Antibody recognition of a DUF2383 domain-containing protein

The target is a DUF2383 domain-containing protein from Desulfobacter: MDKKRTLKTLDQLIQLETKAVRTYDQALETVTDSVIRAQLEDLKARHADHAEQLSSEVLKMANEMIAKHWDAITSAALREPLPDCGPKIRIVANG

The starting antibody Fv, with each chain numbered sequentially, is: VH: QVQLQESGPGLVAPSQSLSITCTVSGFDDDDDNENWVRQPPGKGLEWLGMIFDDGDTSYNSALKSRLSISKDNSKSQVFLKMNSLHTDDTARYYCARNYFKSLGYWGQGTTLTVSS VL: DIVLTQSPASLSASVGETVTITCRASGNILIFLAWYQQKQGKSPQLLVYYAKILYDGVPSRFSGSGSGTQYSLKINSLQPEDFGSYYCQHELFSIVTFGGGTKLEIK

Modelled complex:
Amino acid sequence: MDKKRTLKTLDQLIQLETKAVRTYDQALETVTDSVIRAQLEDLKARHADHAEQLSSEVLKMANEMIAKHWDAITSAALREPLPDCGPKIRIVANG
Amino acid sequence: QVQLQESGPGLVAPSQSLSITCTVSGFDDDDDNENWVRQPPGKGLEWLGMIFDDGDTSYNSALKSRLSISKDNSKSQVFLKMNSLHTDDTARYYCARNYFKSLGYWGQGTTLTVSS
Amino acid sequence: DIVLTQSPASLSASVGETVTITCRASGNILIFLAWYQQKQGKSPQLLVYYAKILYDGVPSRFSGSGSGTQYSLKINSLQPEDFGSYYCQHELFSIVTFGGGTKLEIK
Repeated sequence: MDKKRTLKTLDQLIQLETKAVRTYDQALETVTDSVIRAQLEDLKARHADHAEQLSSEVLKMANEMIAKHWDAITSAALREPLPDCGPKIRIVANG
Repeated sequence: QVQLQESGPGLVAPSQSLSITCTVSGFDDDDDNENWVRQPPGKGLEWLGMIFDDGDTSYNSALKSRLSISKDNSKSQVFLKMNSLHTDDTARYYCARNYFKSLGYWGQGTTLTVSS
Repeated sequence: DIVLTQSPASLSASVGETVTITCRASGNILIFLAWYQQKQGKSPQLLVYYAKILYDGVPSRFSGSGSGTQYSLKINSLQPEDFGSYYCQHELFSIVTFGGGTKLEIK
């Protein structure tokens, strides 16, 4: 699987979650009913949590991309085949 | 690859409106956001706003009351409109396209001078 | 809104030296920081995104680091083409912020 395409997909999902947070903030500017406001704050918080979880996955993938670049440079300098690709990146299907 | 080209009026009087067009050409694998950024002479970069593929927008809060960003996907064009111009709005105006929460593609920019 | 504070505002260095530019965020920006180079009279060019990933075609003498609120751009073995202005940038919740810039000049 192309890691850059996976990063793009994660980035797009983060964009959707952060846009949702912004939409709830906009709604909270006009809604005055305390029960409805509490529900909107809860929904906003859940989307913010999803964005943080997805960002952690992006960070894991970014760090692995840097490590593989270093390993490739080191292996080319030694003129040997690359070792095992290192830990697989796990994509979490649910949050 | 992706190319962006800004075009605008060059010189405008104070209190009038600015209208700048960004024409996007070339191939891009993704529907990403376009941004407007300006740079006054000798100063730093200031983000103005962005427009999403669905036409939704986000603006710099300090300038929001004067800004409008729109797009025409059939012409691959993005528009910046700014009302009530001041001499402080003198700057080079760039359009730029997102790349992983950064701005990976920039036009060459177009200069706006606000002077009486 | 998040404020990015770059330091130093200006820096003089010689070809072959190593320099570090810093960017401090007023709050946690979750590694969503980019670095740009701008040469006199030219558009900004992306160097680093996600704090540490080099943009395509950027020489390996550039490296980004940091997390949370503290970020750095390091330039090893400065070349004549590296002199210019450098900006950090952050995006969160569809709001973009730039640092104030760092001017890197030849000594």

All structures and effects described here are computed predictions, not measurements.

The first trial makes the mutation heavy Tyr99→Asn in CDR-H3. The starting design has no reliable modelled position on the target, so the tyrosine has no known partner. The variant is predicted to bind less avidly than the starting design. It also lacks a reliable pose, leaving no contacts to explain the decline.

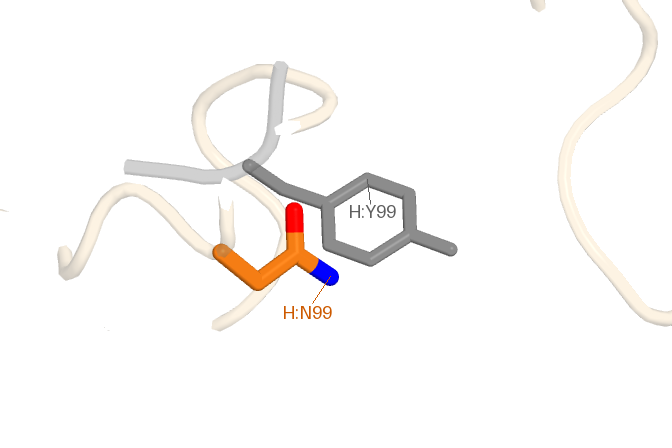
Heavy Tyr99→Asn, with the old binder overlaid on the new pose, the old side chain gray and the new one orange; target residues, blue in these close-ups, are too distant to appear. These views use one predicted model apiece and draw its polar contacts as dashes; the description keeps to bonds found in a majority of the models.

Heavy Asp32→Gly removes a charge from CDR-H1, again at a position with no established contact. From what the model says, this likely has no effect on binding. The pose remains uncertain, and the starting design stays in place.

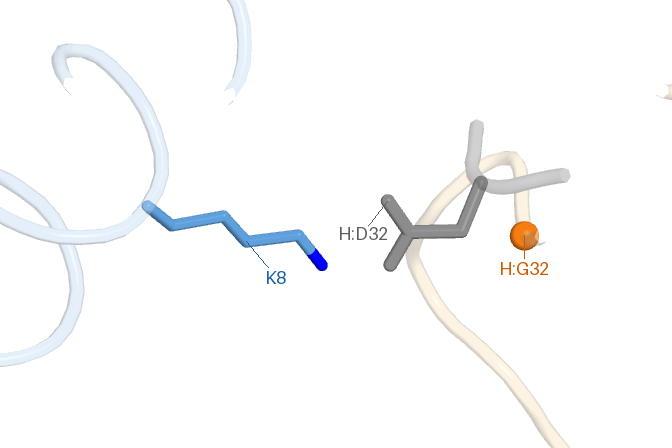
Heavy Asp32→Gly, shown with target Lys8.

Heavy Tyr99→Ser puts a smaller polar residue in place of the CDR-H3 tyrosine. For this variant, the predicted strength of binding holds steady. The serine only grazes target Lys8, apparently too little to help, and is not kept.

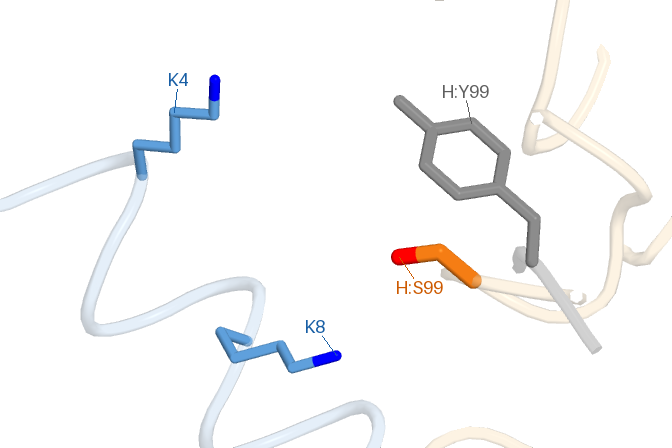
Heavy Tyr99→Ser, shown with target Lys4 and Lys8.

Light Tyr50→Arg exchanges a CDR-L2 ring, so far without a defined partner, for a flexible cation. Predicted binding goes down. No trustworthy pose emerges to show why, and the tyrosine stays.

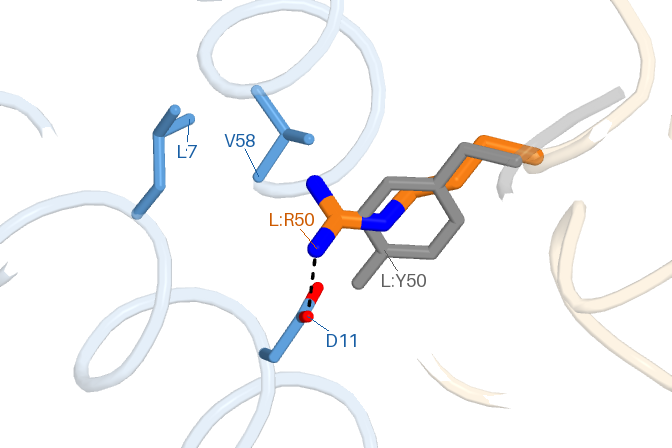
Light Tyr50→Arg, shown with target Leu7, Asp11 and Val58.

Heavy Ser58→Trp replaces a small CDR-H2 residue that has no assigned contact. The variant is predicted to bind more avidly than the starting design. The tryptophan lies against target Lys19 and Arg22. A broad indole ring suits the long hydrocarbon stems and positive charges of such residues, and probably gives the antibody an anchor. This becomes the best design so far.

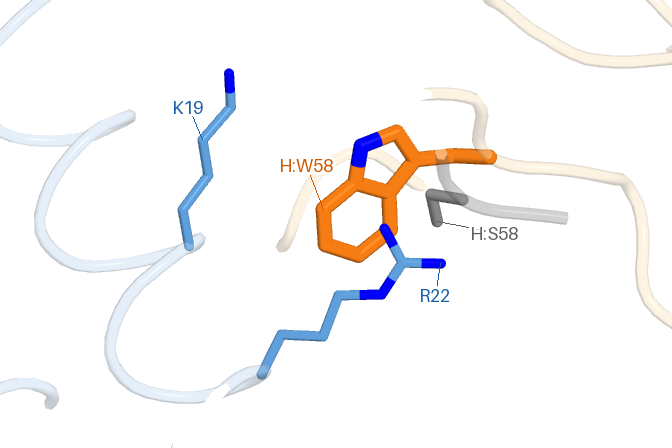
Heavy Ser58→Trp, shown with target Lys19 and Arg22.

The next trial combines heavy Trp58→Glu with light Tyr50→Leu. The tryptophan rests on target Lys19 and Arg22, while the tyrosine packs against target Leu7 and Val58 and hydrogen-bonds to Asp11. According to the model, the pair likely diminishes binding greatly. The defined pose is lost, although glutamate might seem a natural partner for two basic residues. Removing two aromatic surfaces is a plausible cause, but their shares cannot be separated. Both rings are retained.

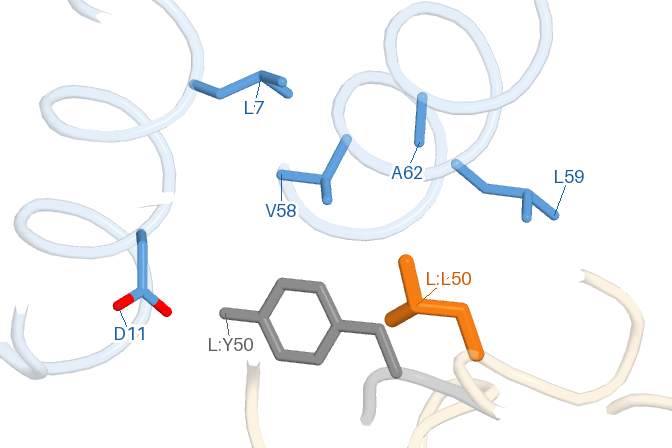
Light Tyr50→Leu, shown with target Leu7, Asp11, Val58, Leu59 and Ala62.

Heavy Asp31→Asn neutralizes a CDR-H1 residue that forms a salt bridge with target Lys8. The computed strength of binding persists. The asparagine only brushes Lys8, and the pose shifts: heavy Asp56 gains a salt bridge with target Lys19 and heavy Trp58 reaches target Thr18, while heavy Phe52 and Phe100 each lose a contact. Gains and losses seem to cancel, and the best design so far is unchanged.

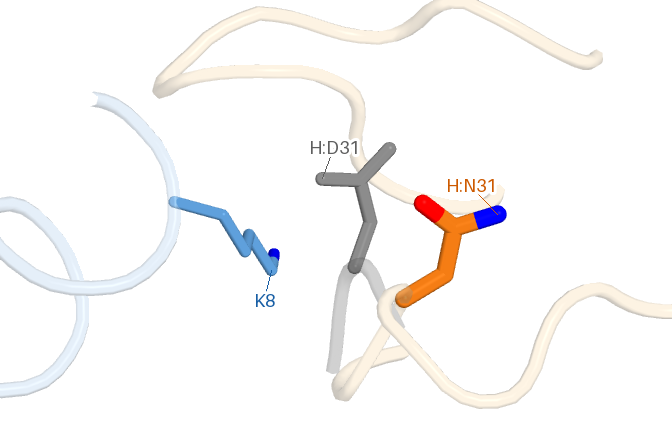
Heavy Asp31→Asn, shown with target Lys8.

Heavy Phe100→Leu is tried together with light Lys52→Arg. The phenylalanine, in CDR-H3, covers target Lys4, Leu7, Lys8 and Asp11, and the lysine, in CDR-L2, leans on target Ile66. Predicted binding stays put. The leucine keeps Leu7 and Lys8, and the arginine keeps Ile66. A shift in pose adds packing elsewhere but breaks the hydrogen bond from light Tyr50 to target Asp11. The pair appears tolerated, perhaps because each mutation preserves the general chemistry of its position, and neither is carried forward.

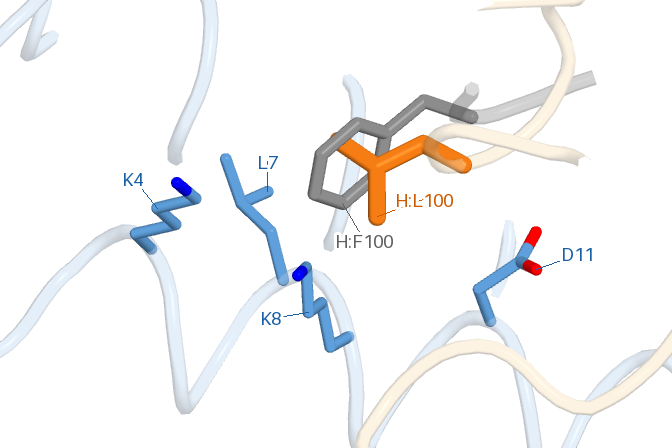
Heavy Phe100→Leu, shown with target Lys4, Leu7, Lys8 and Asp11.

Heavy Asp31→Asn now accompanies heavy Phe52→Leu. The aspartate pairs with target Lys8, and the phenylalanine, in CDR-H2, packs against target Gln15 and Lys19. The variant is expected to bind more avidly than the best design so far. The leucine keeps only Gln15, and the asparagine lightly touches target Lys8 and Gln12. In the shifted pose, heavy Asn33 hydrogen-bonds to target Gln15, heavy Asp56 meets target Lys19 and heavy Trp58 meets target Thr18, while CDR-H3 gives up some packing. Since Asp31→Asn alone has no predicted effect, the leucine seems to make the difference, by itself or with the asparagine, possibly by letting its neighbours settle against the helix. Both mutations are kept.

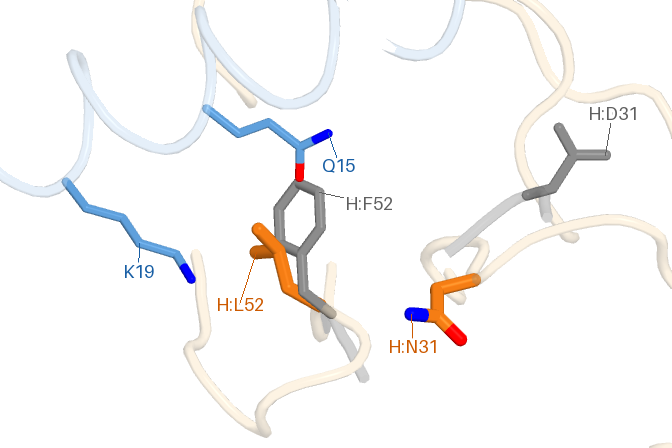
Heavy Phe52→Leu and heavy Asp31→Asn, with the old binder overlaid on the new pose, shown with target Gln15 and Lys19.

Light Ile95→Arg alters a CDR-L3 residue that packs against Asn94, near the end of the target chain. From what the model says, it likely enhances binding by a large margin. Yet the arginine has no lasting contact with the target. The gains appear in CDR-L2, where light Tyr50 packs on target Met65, light Ile53 packs on target His69, and light Lys52 forms a backbone hydrogen bond with target Trp70. Hydrogen bonds from heavy Asn33 and Tyr99 disappear. The effect is presumably indirect, and the contacts do not reveal how it arises. This variant becomes the best design so far.

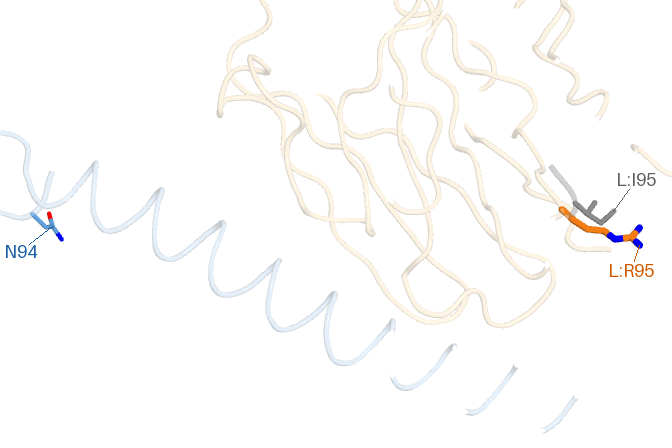
Light Ile95→Arg, shown with target Asn94.

Light Ile53→Thr changes a CDR-L2 residue nestled among target Met65, Ile66 and His69. The predicted strength of binding shrinks sharply. The threonine makes only glancing contact with Ile66, the pose shifts, and light Phe32, Tyr50 and Lys52 each lose a contact. Threonine is branched like isoleucine but smaller and polar, and so probably covers this largely nonpolar patch poorly. The isoleucine stays.

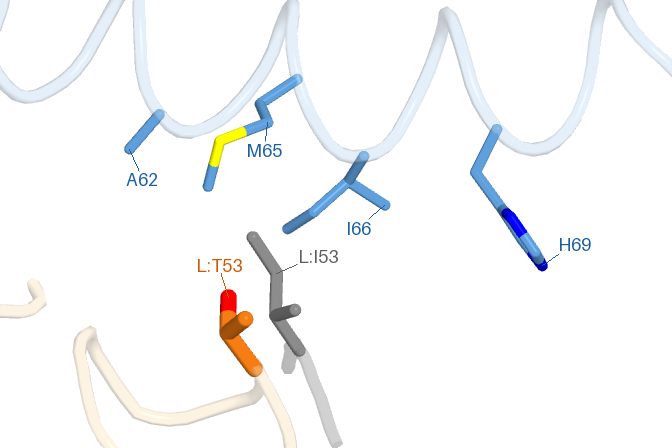
Light Ile53→Thr, shown with target Ala62, Met65, Ile66 and His69.

Heavy Tyr99→Ser is tried again, now in a design where the tyrosine just grazes target Lys4. Predicted binding goes down steeply, and the mutation is dropped. The serine has no stable contact, and the antibody shifts, taking heavy Leu52 off target Gln15 and light Leu30 and Phe32 off target Leu59. The tyrosine's own contact hardly explains this, so the ring may instead support CDR-H3 or the pairing of the chains. The same mutation has no predicted effect in the starting design, perhaps because that design has no settled interface to disturb.

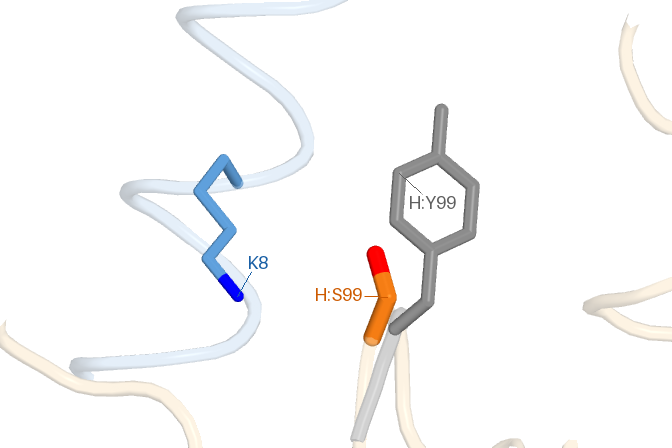
Heavy Tyr99→Ser, with the old binder overlaid on the new pose, shown with target Lys8.

Heavy Asp56→Gln replaces a CDR-H2 residue that packs against target Lys19 and forms a salt bridge with target Arg22. The variant is predicted to bind much less avidly than the best design so far. The glutamine keeps the packing but, being neutral, cannot keep the salt bridge. The pose shifts, and light CDR-L2 loses contacts with target Met65, His69 and Trp70. The charge pair probably helps hold the antibody in register, and the aspartate is retained.

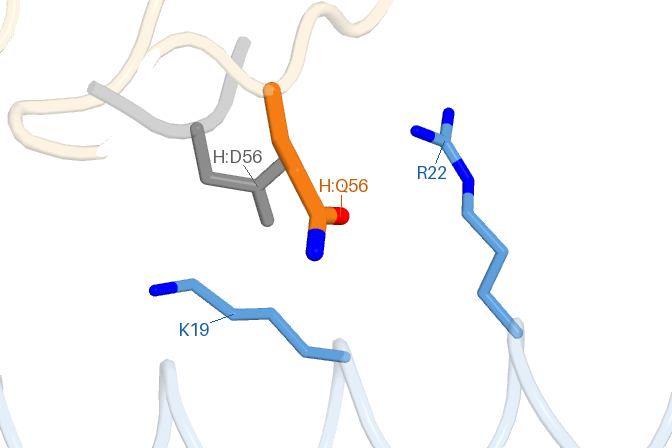
Heavy Asp56→Gln, shown with target Lys19 and Arg22.

Heavy Asn31→His changes a residue that only skims target Lys8. In the model, it likely has no effect on binding. The histidine finds no consistent partner, which suggests that this position lies at the rim of the interface and contributes little. The asparagine remains.

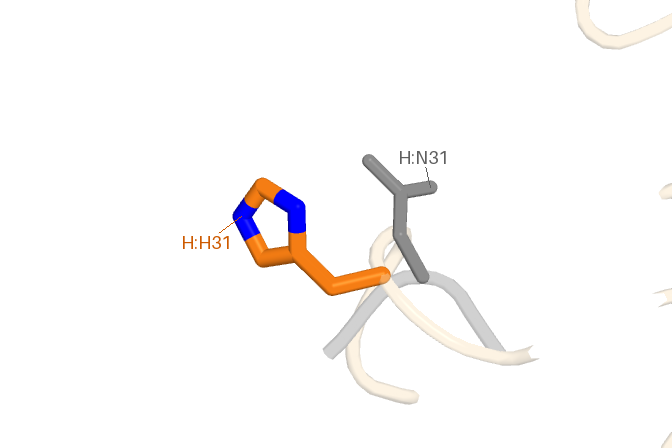
Heavy Asn31→His, with no target residue near enough to be drawn.

Light Tyr49→Arg alters a framework residue in slight contact with target Met65. The expected strength of binding is about the same, and the mutation is not adopted. The arginine touches Met65 just as lightly. The three CDR-L2 contacts gained with light Ile95→Arg vanish here without evident cost, so they are unlikely to account on their own for that gain, or for the losses with light Ile53→Thr and heavy Asp56→Gln.

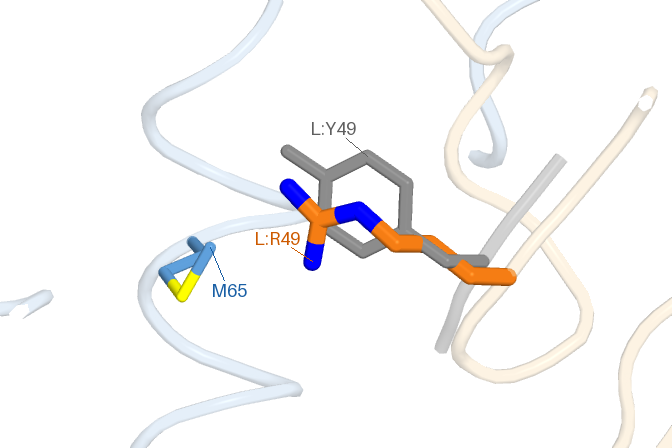
Light Tyr49→Arg, shown with target Met65.

Light Phe32→Tyr adds a hydroxyl to a CDR-L1 ring that sits against target Val58 and Leu59. Predicted binding goes down. The antibody takes a different pose, in which the tyrosine hydrogen-bonds to target Asp11 and packs on Asp11 and Ile14. The hydroxyl may be ill suited to the original hydrophobic site, and the new bond apparently does not repay the move. The phenylalanine stays.

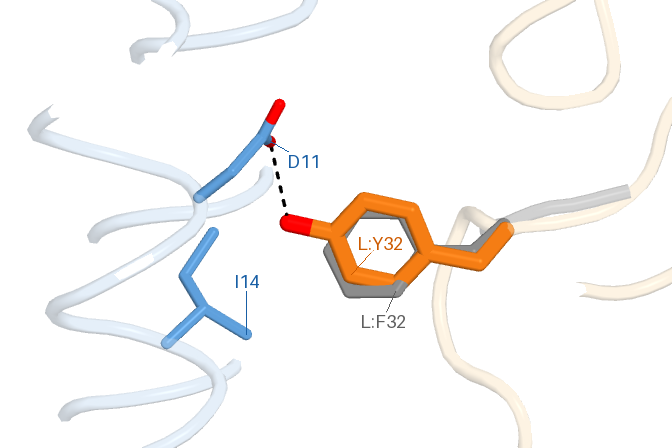
Light Phe32→Tyr, with the old binder overlaid on the new pose, shown with target Asp11 and Ile14.

Light Phe32→Ser removes the same ring from target Val58 and Leu59. The variant is expected to bind far less avidly than the best design so far. The serine makes no persistent contact, and as the pose shifts, heavy Asp56 and Trp58 both lose their packing on target Lys19. Together with the tyrosine variant, this suggests that the site needs a side chain that is both large and nonpolar.

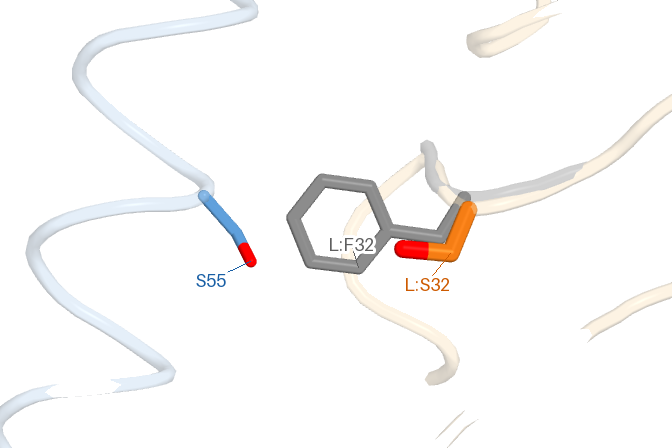
Light Phe32→Ser, with the old binder overlaid on the new pose, shown with target Ser55.

The best design overall carries heavy Asp31→Asn, Phe52→Leu and Ser58→Trp with light Ile95→Arg. It has a confidently modelled interface and is predicted to bind far better than the starting design. Its sequence is: VH: QVQLQESGPGLVAPSQSLSITCTVSGFDDDNDNENWVRQPPGKGLEWLGMILDDGDTWYNSALKSRLSISKDNSKSQVFLKMNSLHTDDTARYYCARNYFKSLGYWGQGTTLTVSS VL: DIVLTQSPASLSASVGETVTITCRASGNILIFLAWYQQKQGKSPQLLVYYAKILYDGVPSRFSGSGSGTQYSLKINSLQPEDFGSYYCQHELFSRVTFGGGTKLEIK

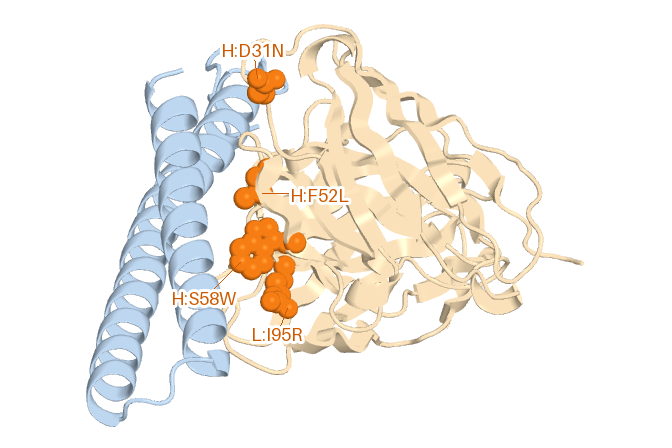
The final complex, with the target pale blue, the binder pale orange and the side chains that differ from the start as orange spheres.

The predictions favor a binder that meets a charged patch and a hydrophobic patch on the target's helices at once. At target Thr18, Lys19 and Arg22, they favor a broad aromatic ring at heavy 58 beside an acidic residue at heavy 56, with leucine at heavy 52 against target Gln15. Nearby, heavy Phe100 covers target Lys4 and Leu7, and heavy Lys101 pairs with target Asp11, although that lysine is untested.

On the hydrophobic side, the predictions favor phenylalanine at light 32 against target Val58 and Leu59, and isoleucine at light 53 against target Met65, Ile66 and His69. Light Leu30, Ile31, Tyr50, Leu54 and Phe93 extend this packing. Arginine at light 95 and tyrosine at heavy 99 are also favored despite little direct contact, whereas heavy 31 and light 49 tolerate the replacements tried. The changes to avoid, by these predictions, are small or polar side chains at light 32 and 53, loss of the charge at heavy 56, loss of the ring at heavy 99, and joint removal of the rings at heavy 58 and light 50.